# Mutating a minibinder against DM9-2

The target was DM9-2 from Digenea, possibly a single domain of the protein.

Target sequence: MARIGHGVQVGLSWVHERDGRVPSNAIDAGCGVYIGRMNQNGDLLPGKVVPRLNQAYCAFGGREHSHHSYEVLCDTAAHRTNKCYSWENANNGHVPKNAIVAGLASDGSPLYVARAHINGERVVGKIHGGHHCGYFPYGGEEHSLHSYEVLVWREF

The site took in the target's N-terminal stretch and nearby strands and loops. The binder was a 68-residue miniprotein that began without a reliably predicted position on the target.

Starting binder sequence: MSKKKLKLTVPPQDADDPDVDYSDPEVIEELKEQAIESMRRQGYDDADFDVEVDVYPGFYELTITIYQ

Predicted structure:
């Protein structure tokens, strides 16, 4: 028996891309910055795709890491529909119950997608389940921020 | 005739239940059925599907091939 409210969600999908490219149905996290995921040191990490810079980036181990190959989060819908996702404010490592799982740390913890601003620029990073902040790639470094928005499944 | 591939990250339905074997073939087949049903609701109601499931600690990854 299908469990629609608690089962598989196919409204978003990951599409392989490289060199800053994003598909036309890629989710814009704001200001032309997109949502990526990439492998770093055994972790599957959410991060940012920045077409203007021809790369994607993730935060790990105190550093910002660049990636030429990544997956982009896209809207799966075949037809025009209402968005199946939204951004919700959160803080101090908290995530809403309907947060989208976008990665996996090597410690087995889920990773969630977060966005924020650093120096007026849009960044996309990760919330590590059980930690106290979001981690964001910017300027060659991993930044810890206590206020952010989390990507969530939209409730109707 | 077209072919499209999608990847999805899906947490286990009952991740906190120690009695559930998340690699159980019957659990995997239920996941595939749920994914296909959800694809049809997303507007792919005249399509055929192949679904592959990779099991990881703490989640599944589904690769869905859509034939239209």
């Amino acid at each position: 028996m299908a469990r629609i409210g608690h089962g598989v969600q196919v409204g978003l999908s990951w599409v392989h891309e490289r060199d800053g490219r994003v598909p036309s149905n890629a989710i814009d996290a704001g200001c032309g910055v997109y949502i990526g995921r990439m492998n770093q040191n055994g972790d599957l990490l959410p991060g940012k795709v920045v077409p203007r810079l021809n790369q994607a980036y993730c935060a790990f181990g105190g550093r910002e890491h660049s990636h030429h190959s990544y997956e982009v989060l896209c809207d799966t819908a075949a037809h025009r529909t209402n968005k199946c996702y939204s951004w919700e404010n959160a803080n101090n490592g908290h995530v809403p119950k309907n947060a989208i799982v976008a990665g996996l740390a090597s410690d087995g913890s889920p990773l969630y997608v977060a966005r924020a601003h650093i120096n007026g620029e849009r960044v996309v990073g990760k919330i590590h389940g059980g930690h106290h902040c979001g981690y964001f790639p910017y300027g060659g470094e991993e930044h810890s921020l206590h206020s952010y928005e989390v990507l969530v499944w939209r409730e109707f | 005739m077209s072919k499209k591939k999608l990847k999805l990250t899906v947490p286990p339905q009952d991740a906190d239940d120690p009695d559930v074997d998340y690699s159980d073939p019957e659990v995997i087949e239920e996941l595939k059925e749920q994914a296909i049903e959800s694809m049809r609701r997303q507007g792919y109601d005249d399509a055929d599907f192949d679904v592959e499931v990779d099991v990881y600690p703490g989640f599944y990854e589904l690769t869905i091939t859509i034939y239209q």

All structures and outcomes here were computed, so each verdict reflects a predicted interface rather than a measurement. Each trial mutated the best design so far, called the template.

1. The p.Tyr44Trp mutation made little difference to predicted binding. The indole, on a binder loop, hydrogen-bonded to the backbone of target Thr76 and lay against target Ala78. These contacts brought no clear advantage over the unplaced starting design, which remained the template.

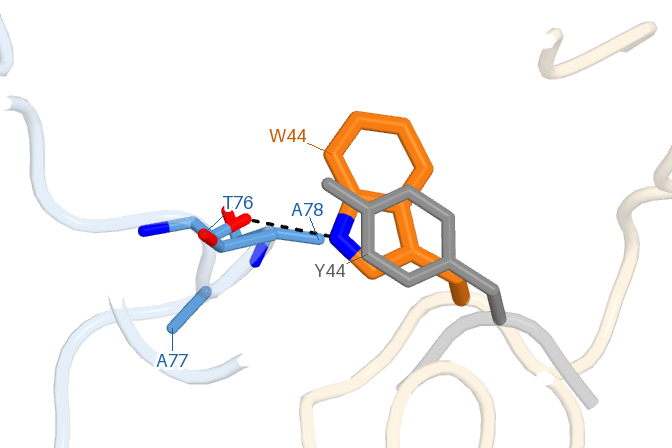
The p.Tyr44Trp mutation, with the old side chain in gray, the new one in orange, and target Thr76, Ala77 and Ala78 in blue. Each close-up shows one of several predicted models, with close polar atoms joined by dashes; some don't hold up in repeat predictions, and the text doesn't count them.

2. The p.Lys7Met + p.Ala35Leu + p.Arg41Ile variant was predicted to bind less tightly than the template. It added hydrophobic side chains to the binder's first strand and first helix, but neither design docked convincingly, so no contacts could explain the decline.

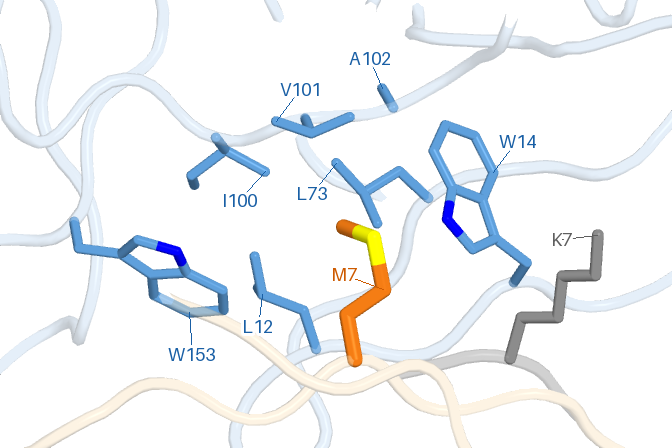
The p.Lys7Met mutation near target Leu12, Trp14 and Val101, with the old binder superposed on the new pose.

3. With p.Arg41Lys, the binder was expected to be on par with the template. The exchange preserved a positive charge on the first helix, and the binding mode remained unresolved.

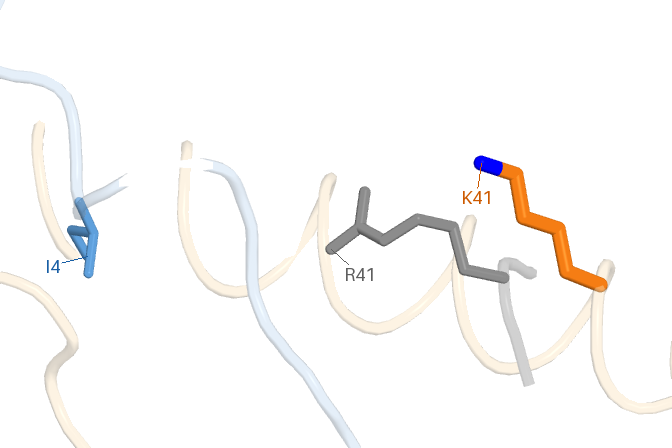
The p.Arg41Lys mutation beside target Ile4.

4. Introducing p.Gln13Asp + p.Met39Leu + p.Gln42Asn left predicted binding about the same, although contacts could now be assigned. Binder Asp13, in a loop, rested against target His6. On the binder's helix, Leu39 met target Val10 and Asn42 hydrogen-bonded to target Arg80. None of the mutations was retained.

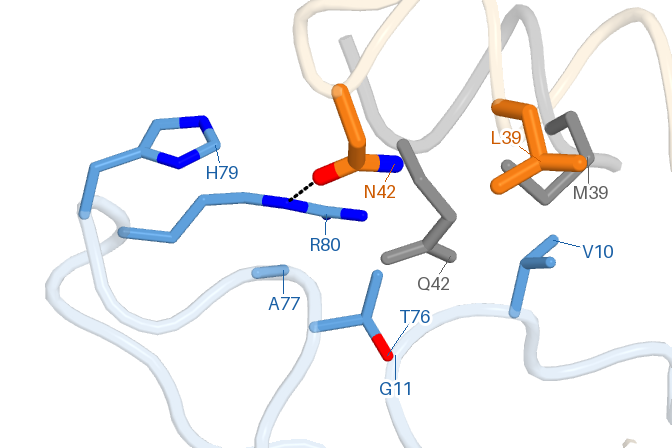
The p.Met39Leu + p.Gln42Asn mutations near target Val10, Thr76 and Arg80.

5. Taken alone, p.Tyr44Thr gave a variant predicted to bind less tightly than the template. A small, branched side chain replaced the aromatic ring in the binder's loop. Since tryptophan had been tolerated, size may have mattered, but there was no dependable pose to confirm this.

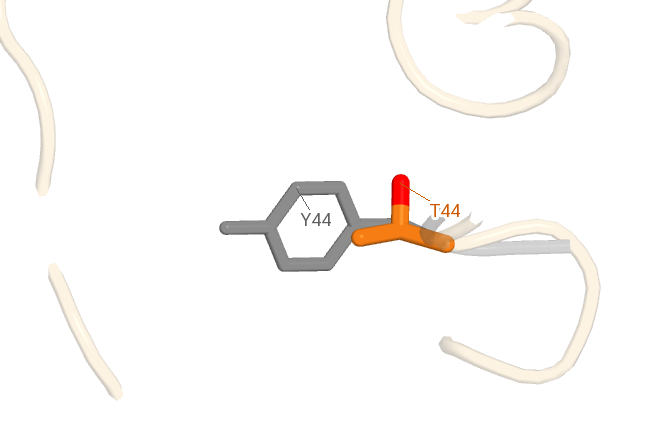
The p.Tyr44Thr mutation, with the old binder superposed on the new pose.

6. The binder carrying p.Glu30Met was modelled as roughly equal to the template. Exchanging an acid on the first helix for a flexible, nonpolar side chain left its placement on the target uncertain, and the starting design stayed.

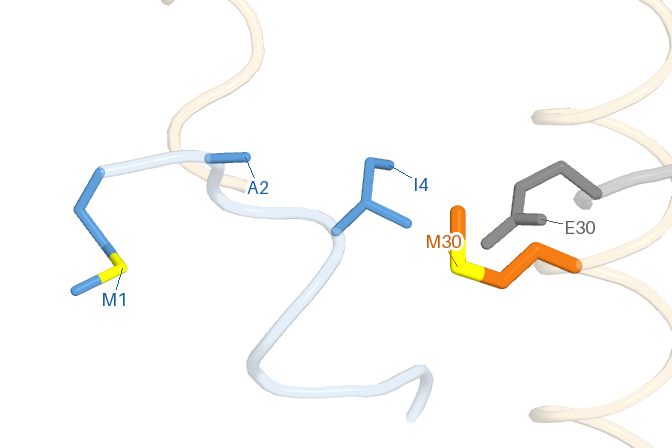
The p.Glu30Met mutation with target Met1, Ala2 and Ile4.

7. The p.Gln42Val mutation made predicted binding far better. The previously unplaced binder took up a defined pose, with Val42 of its helix seated against target Val10 and Ala77. A compact hydrocarbon probably suited these small nonpolar residues better than glutamine's long, polar side chain. This variant became the template.

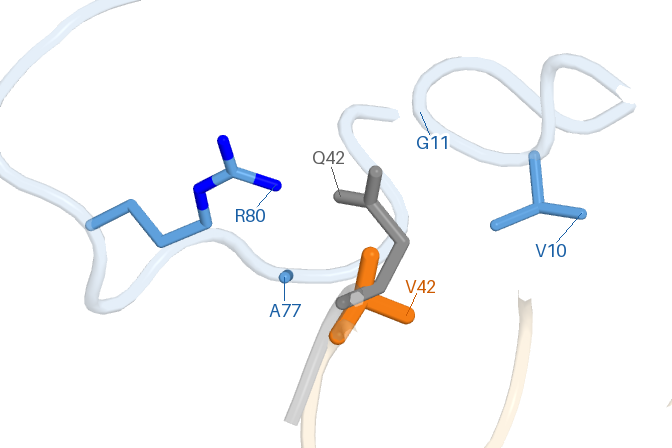
The p.Gln42Val mutation among target Val10, Gly11, Ala77 and Arg80.

8. Taken together, p.Val27Met + p.Gln34Asn + p.Ser38Met gave a variant expected to bind about as tightly as the template. Along the binder's helix, position 27 kept target Ile4 but lost Ala2, while position 34 moved from target Ile4 to Gly5, hydrogen-bonding to its backbone. Binder Met38 still touched target Val10 but lacked serine's hydrogen bond to the target Val8 backbone. Elsewhere, gains included a backbone hydrogen bond between binder Val42 and target Ala78, while binder Ala35 left target Val8. The changes may have cancelled out, and the template stood.

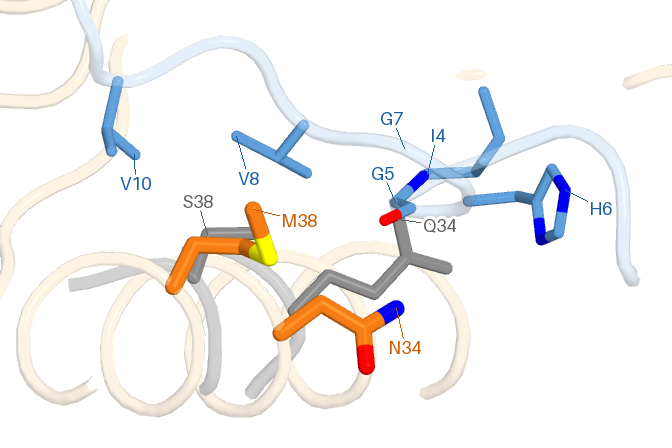
The p.Gln34Asn + p.Ser38Met mutations alongside target Ile4, Gly5, Val8 and Val10.

9. With p.Tyr56Lys, the design was predicted to be a better binder than the template. The tyrosine, on the binder's second strand, had only grazed target Leu104, and lysine found no persistent partner. The benefit was therefore probably indirect: binder Val42 gained a backbone hydrogen bond with target Ala78, and binder Tyr44 settled against target Thr76 and Ala78, although binder Leu31 lost target Ile4. The mutation was carried forward.

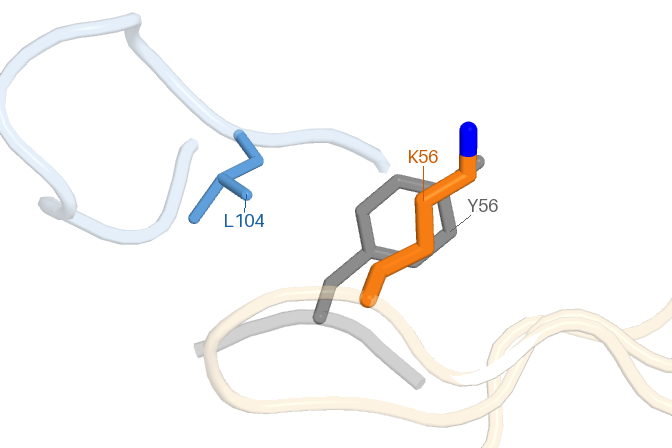
The p.Tyr56Lys mutation beside target Leu104.

10. Introducing p.Val10Leu + p.Pro12Met + p.Ala35Val improved predicted binding. Binder positions 10, on the first strand, and 35, on the helix, already touched target Val8 and now offered it larger aliphatic side chains. Binder loop position 12 had no lasting contact before or after. Binder Pro11 also gained target Val101, and binder Gln34 reached target Val8. Fuller packing around that valine was a plausible cause, though no single mutation could be credited. All three entered the template.

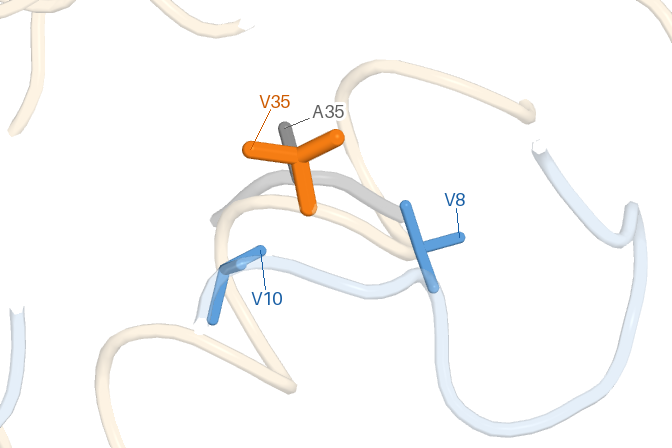
The p.Ala35Val mutation with target Val8 and Val10.

11. On its own, the p.Val42Asn variant was predicted to bind far less tightly than the template. Asparagine kept the contact with target Val10 and the backbone hydrogen bond with target Ala78, but lost valine's packing against target Ala77. As the two side chains are similar in size, this suggested that the position needed valine's nonpolar, branched surface. Partly burying an amide would also carry a desolvation cost.

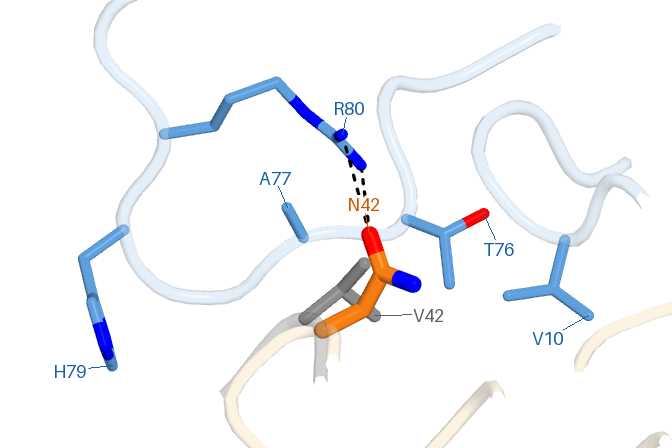
The p.Val42Asn mutation near target Val10, Thr76 and Ala77.

12. With p.Tyr44Phe, the design was expected to be a poorer binder than the template. Tyrosine had hydrogen-bonded to the backbone of target Thr76 and lain against that residue and Ala78, whereas phenylalanine merely brushed Thr76. The hydroxyl probably held the ring in place. That reading fitted the earlier results, since tryptophan could donate a similar bond and threonine was presumably too short.

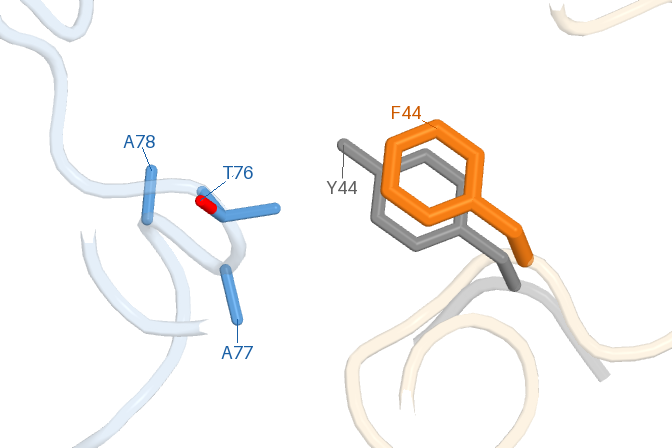
The p.Tyr44Phe mutation beside target Thr76, Ala77 and Ala78.

13. The combination p.Val35Ile + p.Val42Lys + p.Gly43Val made predicted binding far worse, and no reliable pose remained. In the template, binder Val35 had met target Val8, binder Val42 had met target Val10 and Ala77, and the backbone of binder Gly43 had hydrogen-bonded to target His79. A charge on the nonpolar patch, a less pliable loop or crowding along the helix could each have contributed.

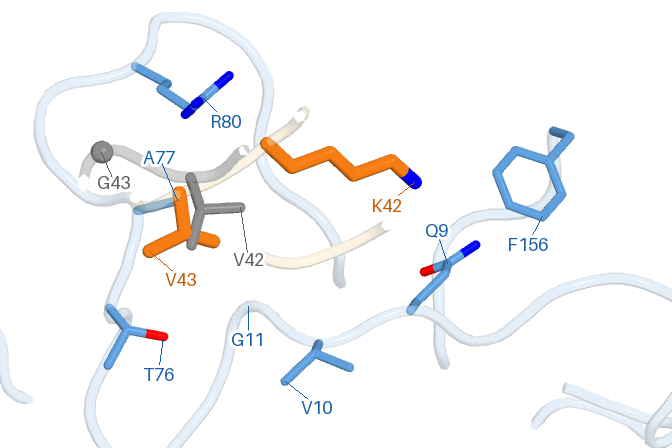
The p.Val42Lys + p.Gly43Val mutations near target Val10, Thr76, Ala77 and Arg80.

14. Taken alone, p.Phe59Asn gave a variant computed to bind far less tightly than the template. The phenylalanine, on the binder's third strand, had leaned on target Leu104. With a small amide there, the binder could no longer be placed with confidence. The ring may have supplied a hydrophobic anchor, supported the binder's own fold, or both.

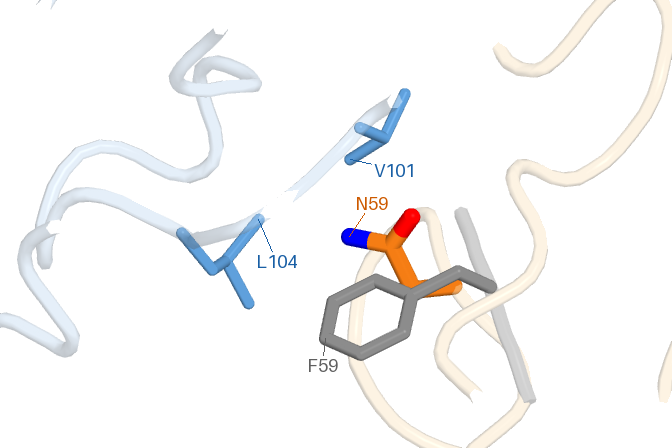
The p.Phe59Asn mutation with target Val101 and Leu104.

15. The binder carrying p.Leu6Asn was predicted to be much poorer than the template. Leucine, on the first strand, had rested against target Ser13, but asparagine made no stable contact and the pose shifted. Binder Lys7 lost its backbone hydrogen bond with target Trp14 and its salt bridge to target Glu71, and binder Thr9 lost its hydrogen bond to target Arg37. A new contact between binder Met12 and target Val101 did not compensate. Leucine apparently helped keep the strand aligned with the target.

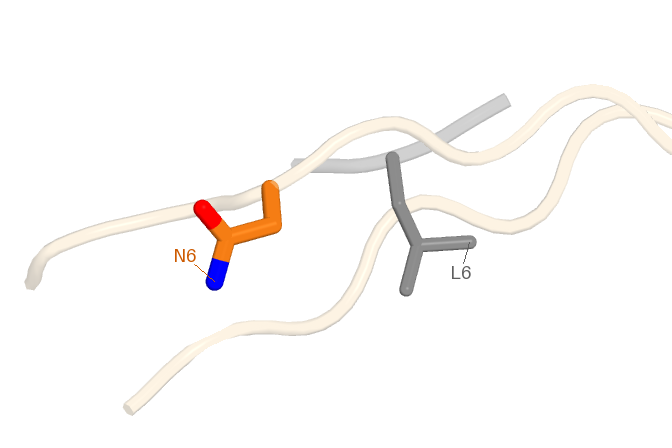
The p.Leu6Asn mutation, with the old binder superposed on the new pose.

16. Introducing p.Lys5Trp + p.Gln34Tyr + p.Val42Tyr greatly weakened predicted binding and left the pose undefined. Binder Lys5 had only skimmed target Val15, while binder Gln34 had touched target Val8 and binder Val42 had fitted against target Val10 and Ala77. Tyrosine may have been too bulky at position 42, but its effect could not be separated from those of the other new aromatics.

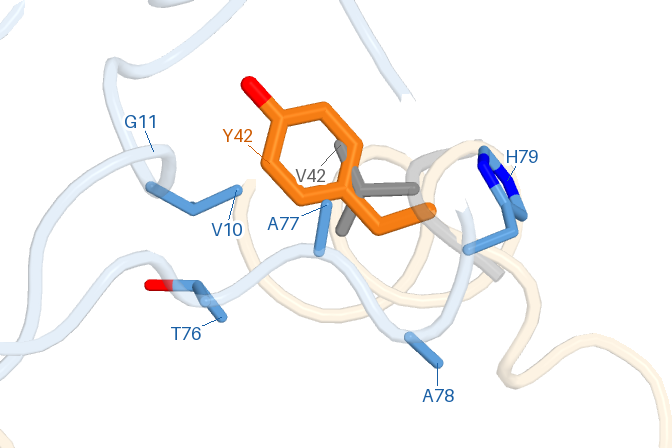
The p.Val42Tyr mutation near target Val10, Thr76 and Ala77, with the variant superposed on the earlier design's pose.

17. With p.Glu61Ile, the binder was expected to be on par with the template. The glutamate, on the third strand, had formed a salt bridge with target Arg37, whereas isoleucine made only glancing contact with target Leu44. The salt bridge thus seemed to contribute little net benefit, as is common for surface ion pairs. The template was unchanged.

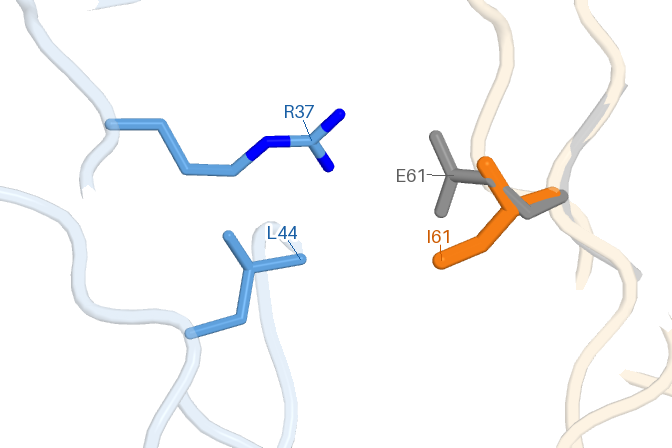
The p.Glu61Ile mutation with target Arg37 and Leu44.

The best design came from trial 10 and carried p.Val10Leu + p.Pro12Met + p.Ala35Val + p.Gln42Val + p.Tyr56Lys. It had a confidently modelled interface and was predicted to bind far better than the starting design.

Final binder sequence: MSKKKLKLTLPMQDADDPDVDYSDPEVIEELKEQVIESMRRVGYDDADFDVEVDVKPGFYELTITIYQ

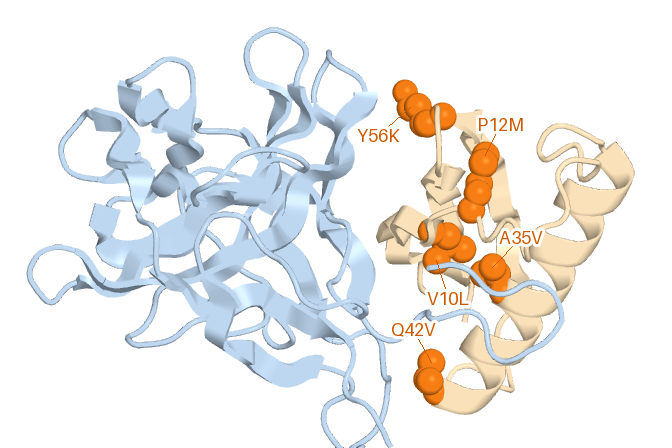
The whole final complex, with the target in pale blue, the binder in pale orange and side chains that differ from the start as orange spheres.

The predictions favored a binder that combined compact hydrophobic packing with hydrogen bonds to the target's backbone. The clearest preference was for valine at binder position 42, against target Val10 and Ala77. Next to it, binder Gly43 bonded to target His79, and position 44 was best served by an aromatic ring able to donate a hydrogen bond to target Thr76. Binder Leu10 and Val35 covered target Val8, although they were favored only as part of a group. Large nonpolar side chains were preferred at binder Phe59, against target Leu104, and at binder Leu6, which appeared to steady the strand pairing with target Trp14. Lysine was preferred to tyrosine at binder position 56 despite making no steady contact, while the charge at 61 was dispensable. The predictions argued against small polar residues at binder positions 6, 42 and 59, against removing the hydroxyl or ring of Tyr44, and, less certainly, against charge or bulk at 42 and branching at 43.